# A minibinder against endo-1,4-beta-xylanase from Rotaria sp. Silwood2

Target sequence: MQIRGHTLIWTTDQRIPNWLLQQESSITSDKAKSLLNDYIKAVIGRYRGKIPSWDVVNEAVDDAQNNSHPFNMRNCFWYRKLGQDFFKYAFIFAHLADPQAKLYYNDYNIEGMGSKANSAFQLITWARSQGAIIHGVGLQWHVELWAMLRSGDQYCQNVQRLIDNGFEFMVTELDVALPMNGSKPQNANDL

Starting binder sequence: SKNEEIPKEFIKEIEKIMLEIVDDALNKYDDDDDDDGYGIFTANAYIQYSKEENEIEFEIEVS

Backbone model:
């Protein structure tokens, strides 16, 4: 059984301490970069040698398709202070903190060949081109069974794309949603 | 090629696990309640592509 570190960087303000958000307007980009580095070093350092892999950044791509940011990135605290560069810094800092750890990007709705998946792929390949160390992709796999069975080619295509570009990948949060009839799940064959 | 088989193998293993989750859910339910919507069901599964070994590694525990 493998242990995974989950997660170094959350991309929602709900996971940022209120005292930090309250100071956002006074924090410089250089200070934000230093805070990012200090946090990653502290967390990885506590577990150095004990955790073979980390989800370095979680869910950085927005579900909304009309987002004007590069790679459709979420407008989180780190993005507002550092722009898209926060993504590459997180992976660079994580690698420096533990060069032996495998480093993953983890997200949902990126399992197939949809717009969000394409944005995520472009983001991780861009970051790697900028010197970030990214070993693989965590595919949360919150997918309806029937959608998957009907469209299996797209999941194979995405996985092939990851292999072709030298990425590992894993299923990280597998579940299945079933339509219900009362408290009883409906048989997939009856639908 | 080996690369062509790995995506199909990966997806097939996930489908098997999802169908096991469905089967387990269907076997555990009592249906006296008239509620509509979606239920969310999970499994502990370790499905990973290893670049160094160029193969799928997995271990399944359906909870």
């Amino acid at each position: 059984m493998q242990i995974r570190g989950h997660t170094l960087i959350w991309t929602t303000d709900q996971r940022i301490p209120n005292w930090l958000l309250q100071q956002e307007s006074s924090i410089t980009s250089d200070k934000a970069k230093s805070l990012l580095n200090d946090y990653i070093k502290a967390v990885i350092g506590r577990y150095r040698g004990k955790i073979p892999s980390w989800d370095v950044v979680n869910e950085a791509v927005d579900d909304a398709q009309n987002n004007s940011h590069p790679f459709n990135m979420r407008n989180c605290f780190w993005y507002r202070k550092l722009g898209q560069d926060f993504f590459k810094y997180a992976f660079i800092f994580a690698h420096l903190a533990d060069p032996q750890a495998k480093l993953y990007y983890n997200d949902y709705n990126i399992e197939g060949m949809g717009s969000k998946a394409n944005s995520a792929f472009q983001l991780i390949t861009w970051a790697r081109s900028q010197g970030a160390i990214i070993h693989g992709v965590g595919l949360q796999w919150h997918v309806e069974l029937w959608a998957m069975l009907r469209s299996g080619d797209q999941y194979c295509q995405n996985v092939q794309r990851l292999i072709d570009n030298g990425f590992e990948f894993m299923v990280t949060e597998l579940d299945v949603a079933l339509p219900m009839n009362g408290s009883k799940p409906q048989n997939a064959n009856d639908l | 090629s080996k690369n062509e088989e790995i995506p199909k193998e990966f997806i097939k293993e996930i489908e098997k696990i999802m169908l096991e989750i469905v089967d387990d859910a269907l076997n555990k339910y009592d249906d006296d309640d008239d509620d509509d919507g979606y239920g969310i069901f999970t499994a502990n599964a370790y499905i990973q592509y290893s670049k160094e070994e160029n193969e799928i590694e997995f271990e399944i525990e359906v909870s």

All structures and binding effects described here were predicted, not measured.

## Trial 1: tyrosine in place of Val22, glutamine in place of Tyr38

These substitutions left predicted binding about the same, so the starting binder remained the working design. On the first helix, Tyr22 reached beyond the target's Leu178 to Trp146 and hydrogen-bonded to its Gln186 backbone. On the first strand, Gln38 only grazed target Ala177 through Pro179, where tyrosine had packed. Gain and loss may have cancelled.

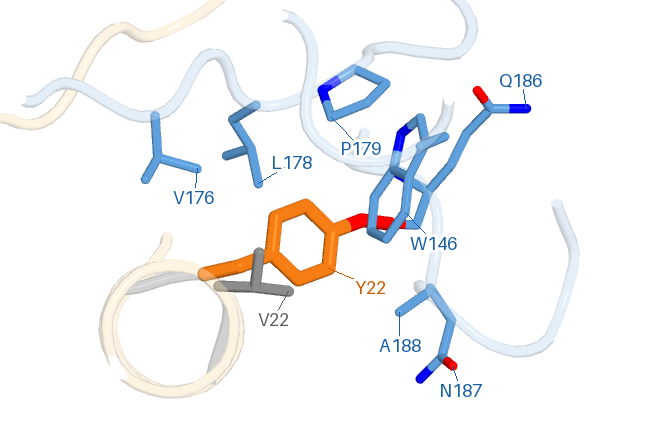
Tyrosine (orange) in place of Val22 (gray), with target residues including Trp146, Leu178 and Gln186 in blue. The close-ups each come from a single predicted structure, whose polar contacts are dashed; the discussion ignores those that don't recur across predictions.

## Trial 2: alanine in place of Pro7, proline in place of Thr42

The calculation favored this pair, which entered the working design. Ala7 kept proline's contacts with target Val159 and Gln160, while Pro42 loosened threonine's contact with target Asp175. Binder Asn3 gained a hydrogen bond to target Asp164. Alanine suits a helix better than proline and may have settled this end, although neither substitution was tested alone.

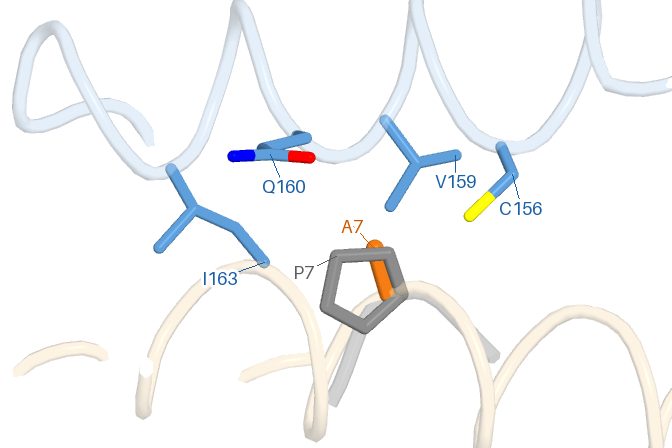
Alanine in place of Pro7, near target Cys156, Val159, Gln160 and Ile163.

## Trial 3: methionine in place of Ile14, serine in place of Ala45

The predicted effect was positive, and both were carried forward. Like isoleucine, helical Met14 lay against target Trp141 and Val171; Ser45, on the second strand, remained marginal. Binder Met18 also reached target Trp141, and binder Tyr46 hydrogen-bonded to target Gln2. Flexible methionine may have fitted this hydrophobic patch better.

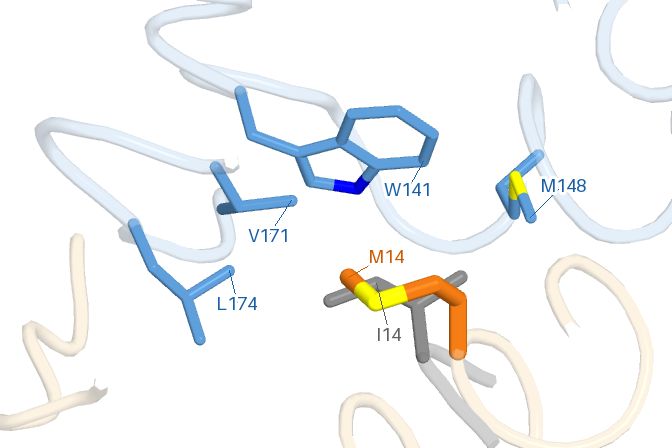
Methionine in place of Ile14, near target Trp141 and Val171.

## Trial 4: tyrosine in place of Phe10, glycine in place of Asp31

This pair was disfavored by the calculation and dropped. Tyr10 kept phenylalanine's target partners, Trp141, Val159, Phe169 and Val171, and loop position 31 stayed peripheral. The contacts offered no clear explanation, though burying a hydroxyl among nonpolar groups can be costly.

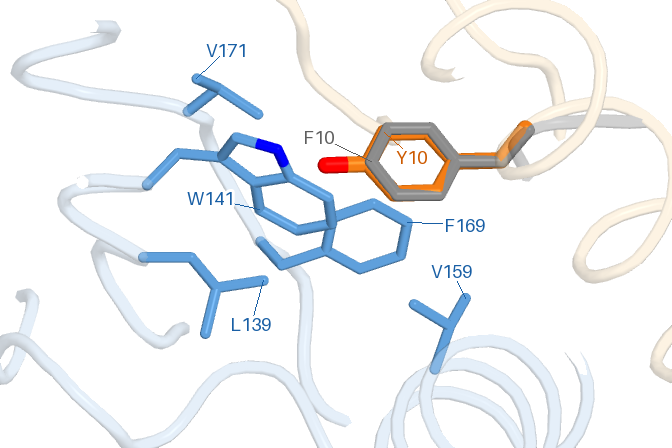
Tyrosine in place of Phe10, near target Trp141, Val159, Phe169 and Val171.

## Trial 5: lysine in place of Ala7, valine in place of Ile47

Together these were predicted to diminish binding sharply and were rejected. Lys7 hydrogen-bonded to target Gln160 but left Val159, and the bond from binder Asn3 to target Asp164 disappeared. Val47 preserved isoleucine's strand pairing and packing with target Val171. The long lysine may have displaced the helix end, or the shorter valine packed less fully.

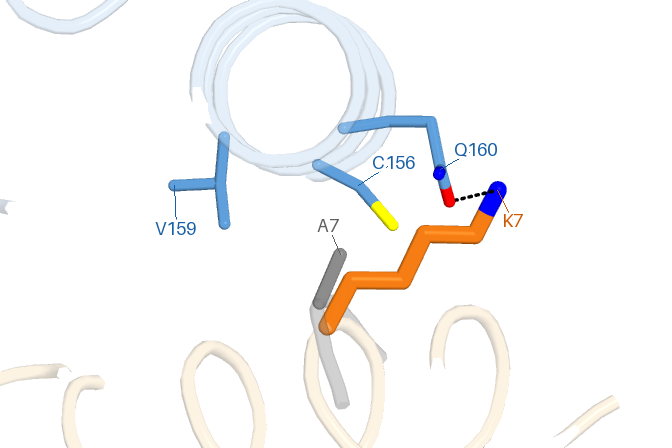
Lysine in place of Ala7, near target Cys156, Val159 and Gln160.

## Trial 6: serine in place of Phe10, glutamate in place of Asp34

The predicted effect was negative, and neither was kept. Ser10 merely brushed target Phe169, giving up the hydrophobic cluster that phenylalanine had filled. Loop position 34 had no lasting target contact either way, making the missing ring the likelier cause.

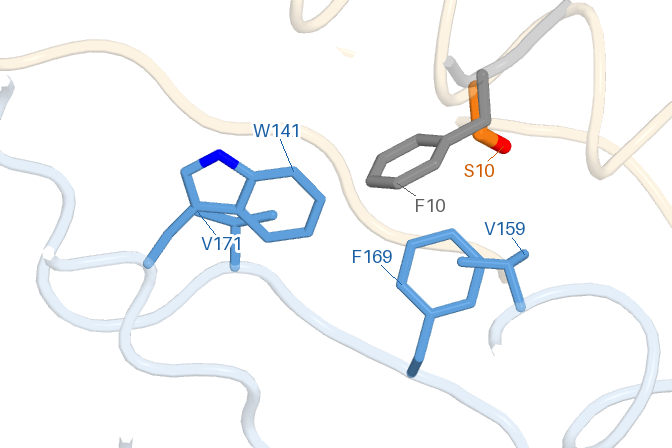
Serine in place of Phe10, near target Trp141, Val159, Phe169 and Val171.

## Trial 7: glutamate in place of Asn3, valine in place of Met14

The calculation strongly disfavored these substitutions, so the working design stood. Glu3 lost asparagine's hydrogen bond to target Asp164 and put a like charge near it. Val14 retained target Trp141 and picked up Met148, but no longer reached Val171. Either change could have been responsible.

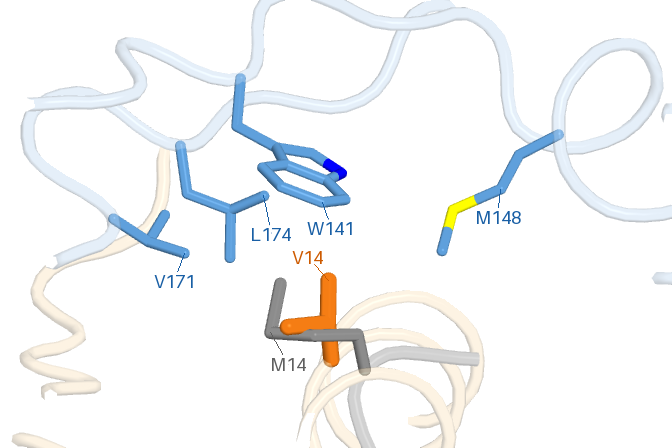
Valine in place of Met14, near target Trp141, Met148 and Val171.

## Trial 8: asparagine in place of Glu15, isoleucine in place of Asp34

Predicted binding scarcely changed, and the pair was not adopted. Asn15 rested on target Met148 and Leu149 as glutamate had, suggesting that the charge was dispensable. Ile34 gave a previously uninvolved loop position a contact with target Met180, without evident benefit.

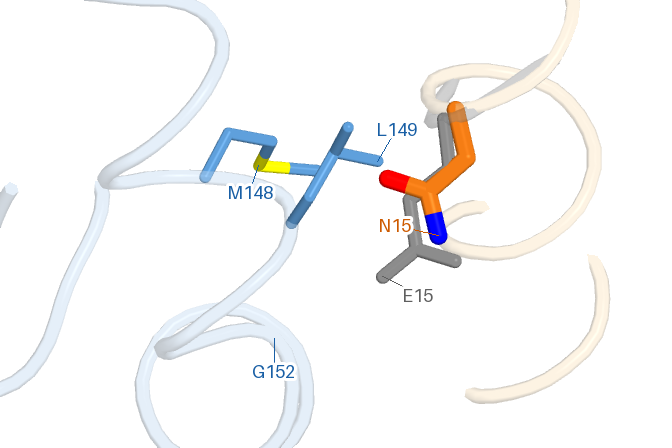
Asparagine in place of Glu15, near target Met148 and Leu149.

## Trial 9: glutamate in place of Asp35, asparagine in place of Asp36

The predicted effect was neutral, leaving the working design unchanged. Both loop aspartates had only skimmed target Met180 and Asn181, and their replacements made no persistent contact. These side chains apparently contributed little.

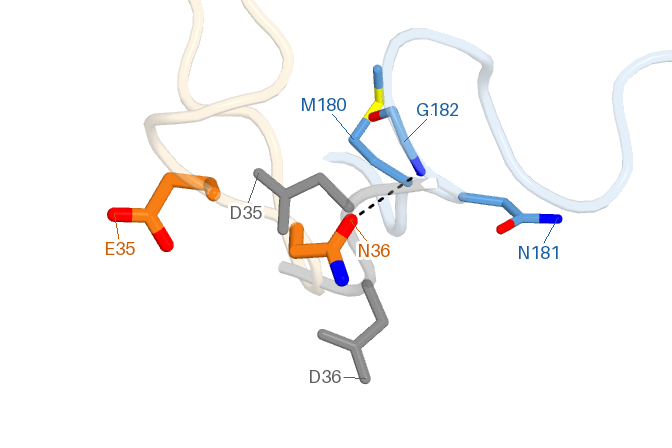
Glutamate in place of Asp35 and asparagine in place of Asp36, near target Met180, Asn181 and Gly182.

## Trial 10: asparagine in place of Met18, arginine in place of Asp23

These helix substitutions were predicted to boost binding and joined the working design. Methionine had spread across target Trp141, Val143, Leu145, Met148 and Val176; Asn18 kept Val176 and hydrogen-bonded to Trp141. Arg23 reached target Leu191, whereas aspartate had no regular partner. A well-placed polar bond may have outweighed the lost packing, but arginine's share could not be separated.

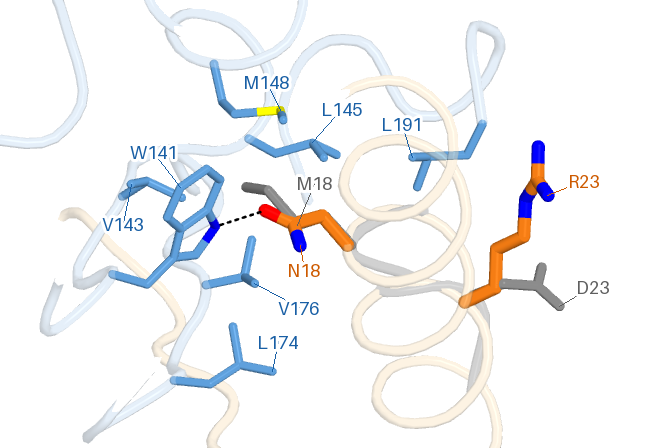
Asparagine in place of Met18 and arginine in place of Asp23, with target residues including Trp141, Val176 and Leu191.

## Trial 11: valine in place of Ile11, valine in place of Ile60

This pair was favored by the calculation and retained. Val11 met the same target helix residues as isoleucine, Gly152, Tyr155 and Cys156, while position 60, on the third strand, stayed out of the interface. The unchanged contacts did not account for the gain.

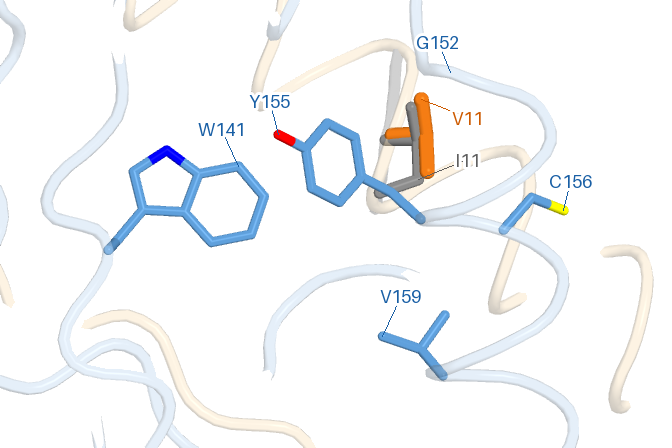
Valine in place of Ile11, near target Gly152, Tyr155 and Cys156.

## Trial 12: alanine in place of Gly39, aspartate in place of Asn44

The calculation was indifferent to this pair, which was set aside. Ala39 maintained glycine's backbone bond with target Leu178 and added packing on Met180. In a loop, Asp44 lost a faint contact with target Met1. The strand pairing seemed to tolerate an extra methyl group.

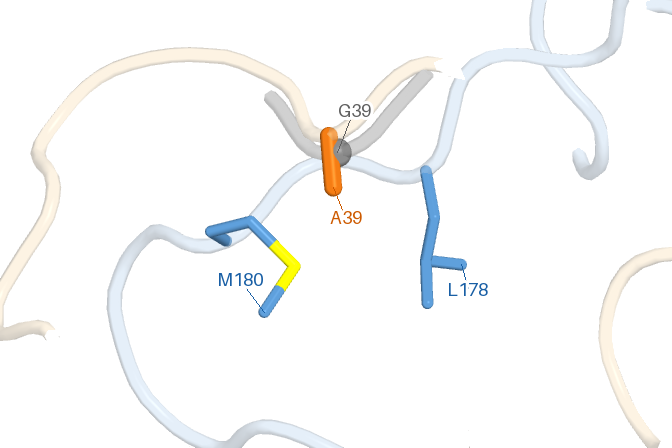
Alanine in place of Gly39, near target Leu178 and Met180.

## Trial 13: glutamine in place of Glu15, proline in place of Gln48

The predicted effect was strongly negative, and both were discarded. Gln15 kept glutamate's packing and added a hydrogen bond to the backbone of target Leu149. Pro48 lost glutamine's hydrogen bond to target Tyr104 and most of its contact with Met170. Since position 15 had tolerated an amide earlier, proline, which also fits strands poorly, was the likelier cause.

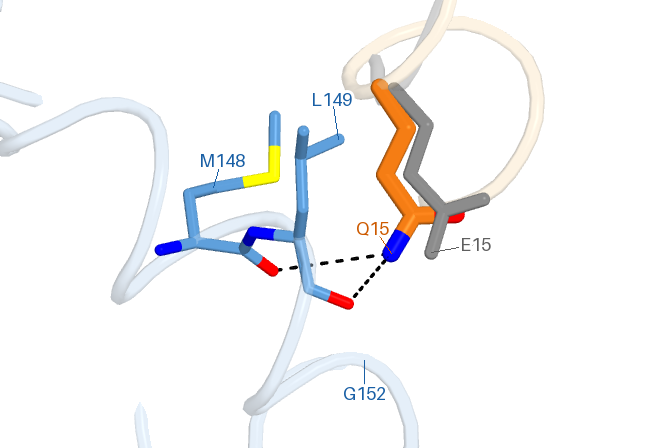
Glutamine in place of Glu15, near target Met148 and Leu149.

## Trial 14: tyrosine in place of Met14, isoleucine in place of Gln48

Binding was predicted to diminish greatly, so the working design was unchanged. Tyr14 kept methionine's partners and added target Leu174, but binder Ile21 and Ala43 lost packing nearby, possibly through crowding. Ile48 still touched target Met170 but could not hydrogen-bond to Tyr104. Isoleucine suits strands, so that bond may matter in itself.

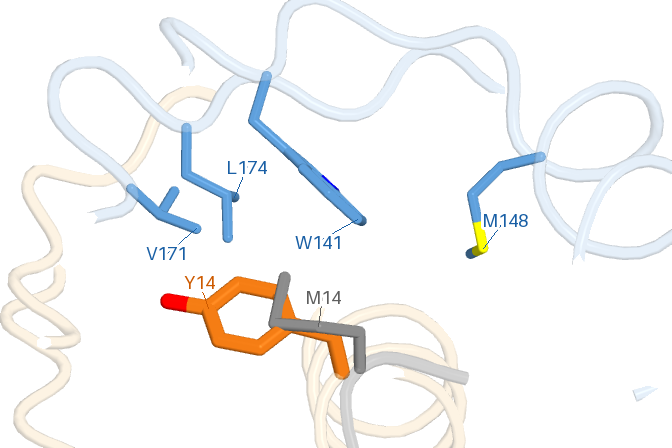
Tyrosine in place of Met14, near target Trp141, Val171 and Leu174.

## Trial 15: alanine in place of Val22, proline in place of Gln48

These substitutions were heavily disfavored by the calculation and rejected. Valine had by now packed against target Leu145, Val176, Leu178 and Leu191; alanine reached only Leu145. Pro48 lost glutamine's contacts, the binder shifted, and its Ile47 no longer paired with target Val171. Both helix and strand had probably lost support.

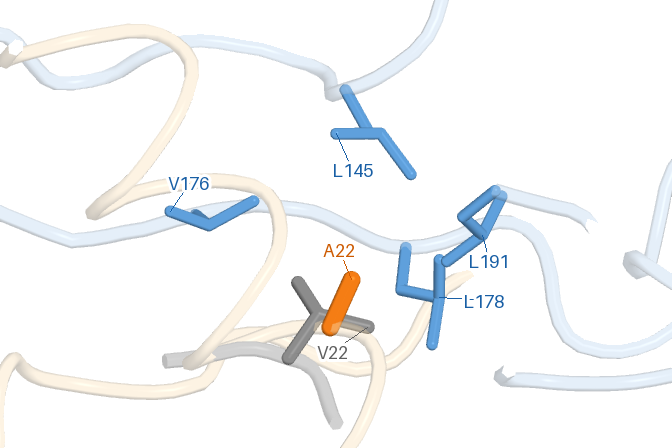
Alanine in place of Val22, near target Leu145, Val176, Leu178 and Leu191.

## The final design and what the target asked for

The best design came from trial 11 and was strongly favored over the start, with a confidently predicted interface. It carried Ala7, Val11, Met14, Asn18, Arg23, Pro42, Ser45 and Val60.

Final binder sequence: SKNEEIAKEFVKEMEKINLEIVRDALNKYDDDDDDDGYGIFPANSYIQYSKEENEIEFEVEVS

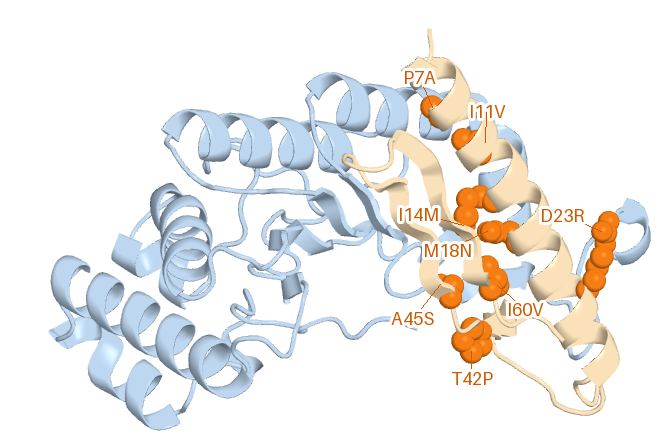
The final complex, target pale blue and binder pale orange, with side chains that differ from the start as orange spheres.

The predictions favored a helix covering the target's hydrophobic face, alongside backbone pairing of binder Gly39, Phe41, Ala43, Ile47 and Tyr49 with target Leu178, Val176, Leu174, Val171 and Phe169, respectively. On that helix, they favored a small residue at 7, a nonpolar ring at 10, flexible methionine at 14 and moderate hydrophobic side chains at 11 and 22. Amides at binder positions 3, 18 and 48 supplied hydrogen bonds to target Asp164, Trp141 and Tyr104.

Designs were disfavored when they carried an acid at 3, lysine at 7, a hydroxyl at 10, valine or tyrosine at 14, or proline or isoleucine at 48. Binder loop positions 34 to 36 appeared tolerant. Because substitutions always came in pairs, each single-position preference remained an inference.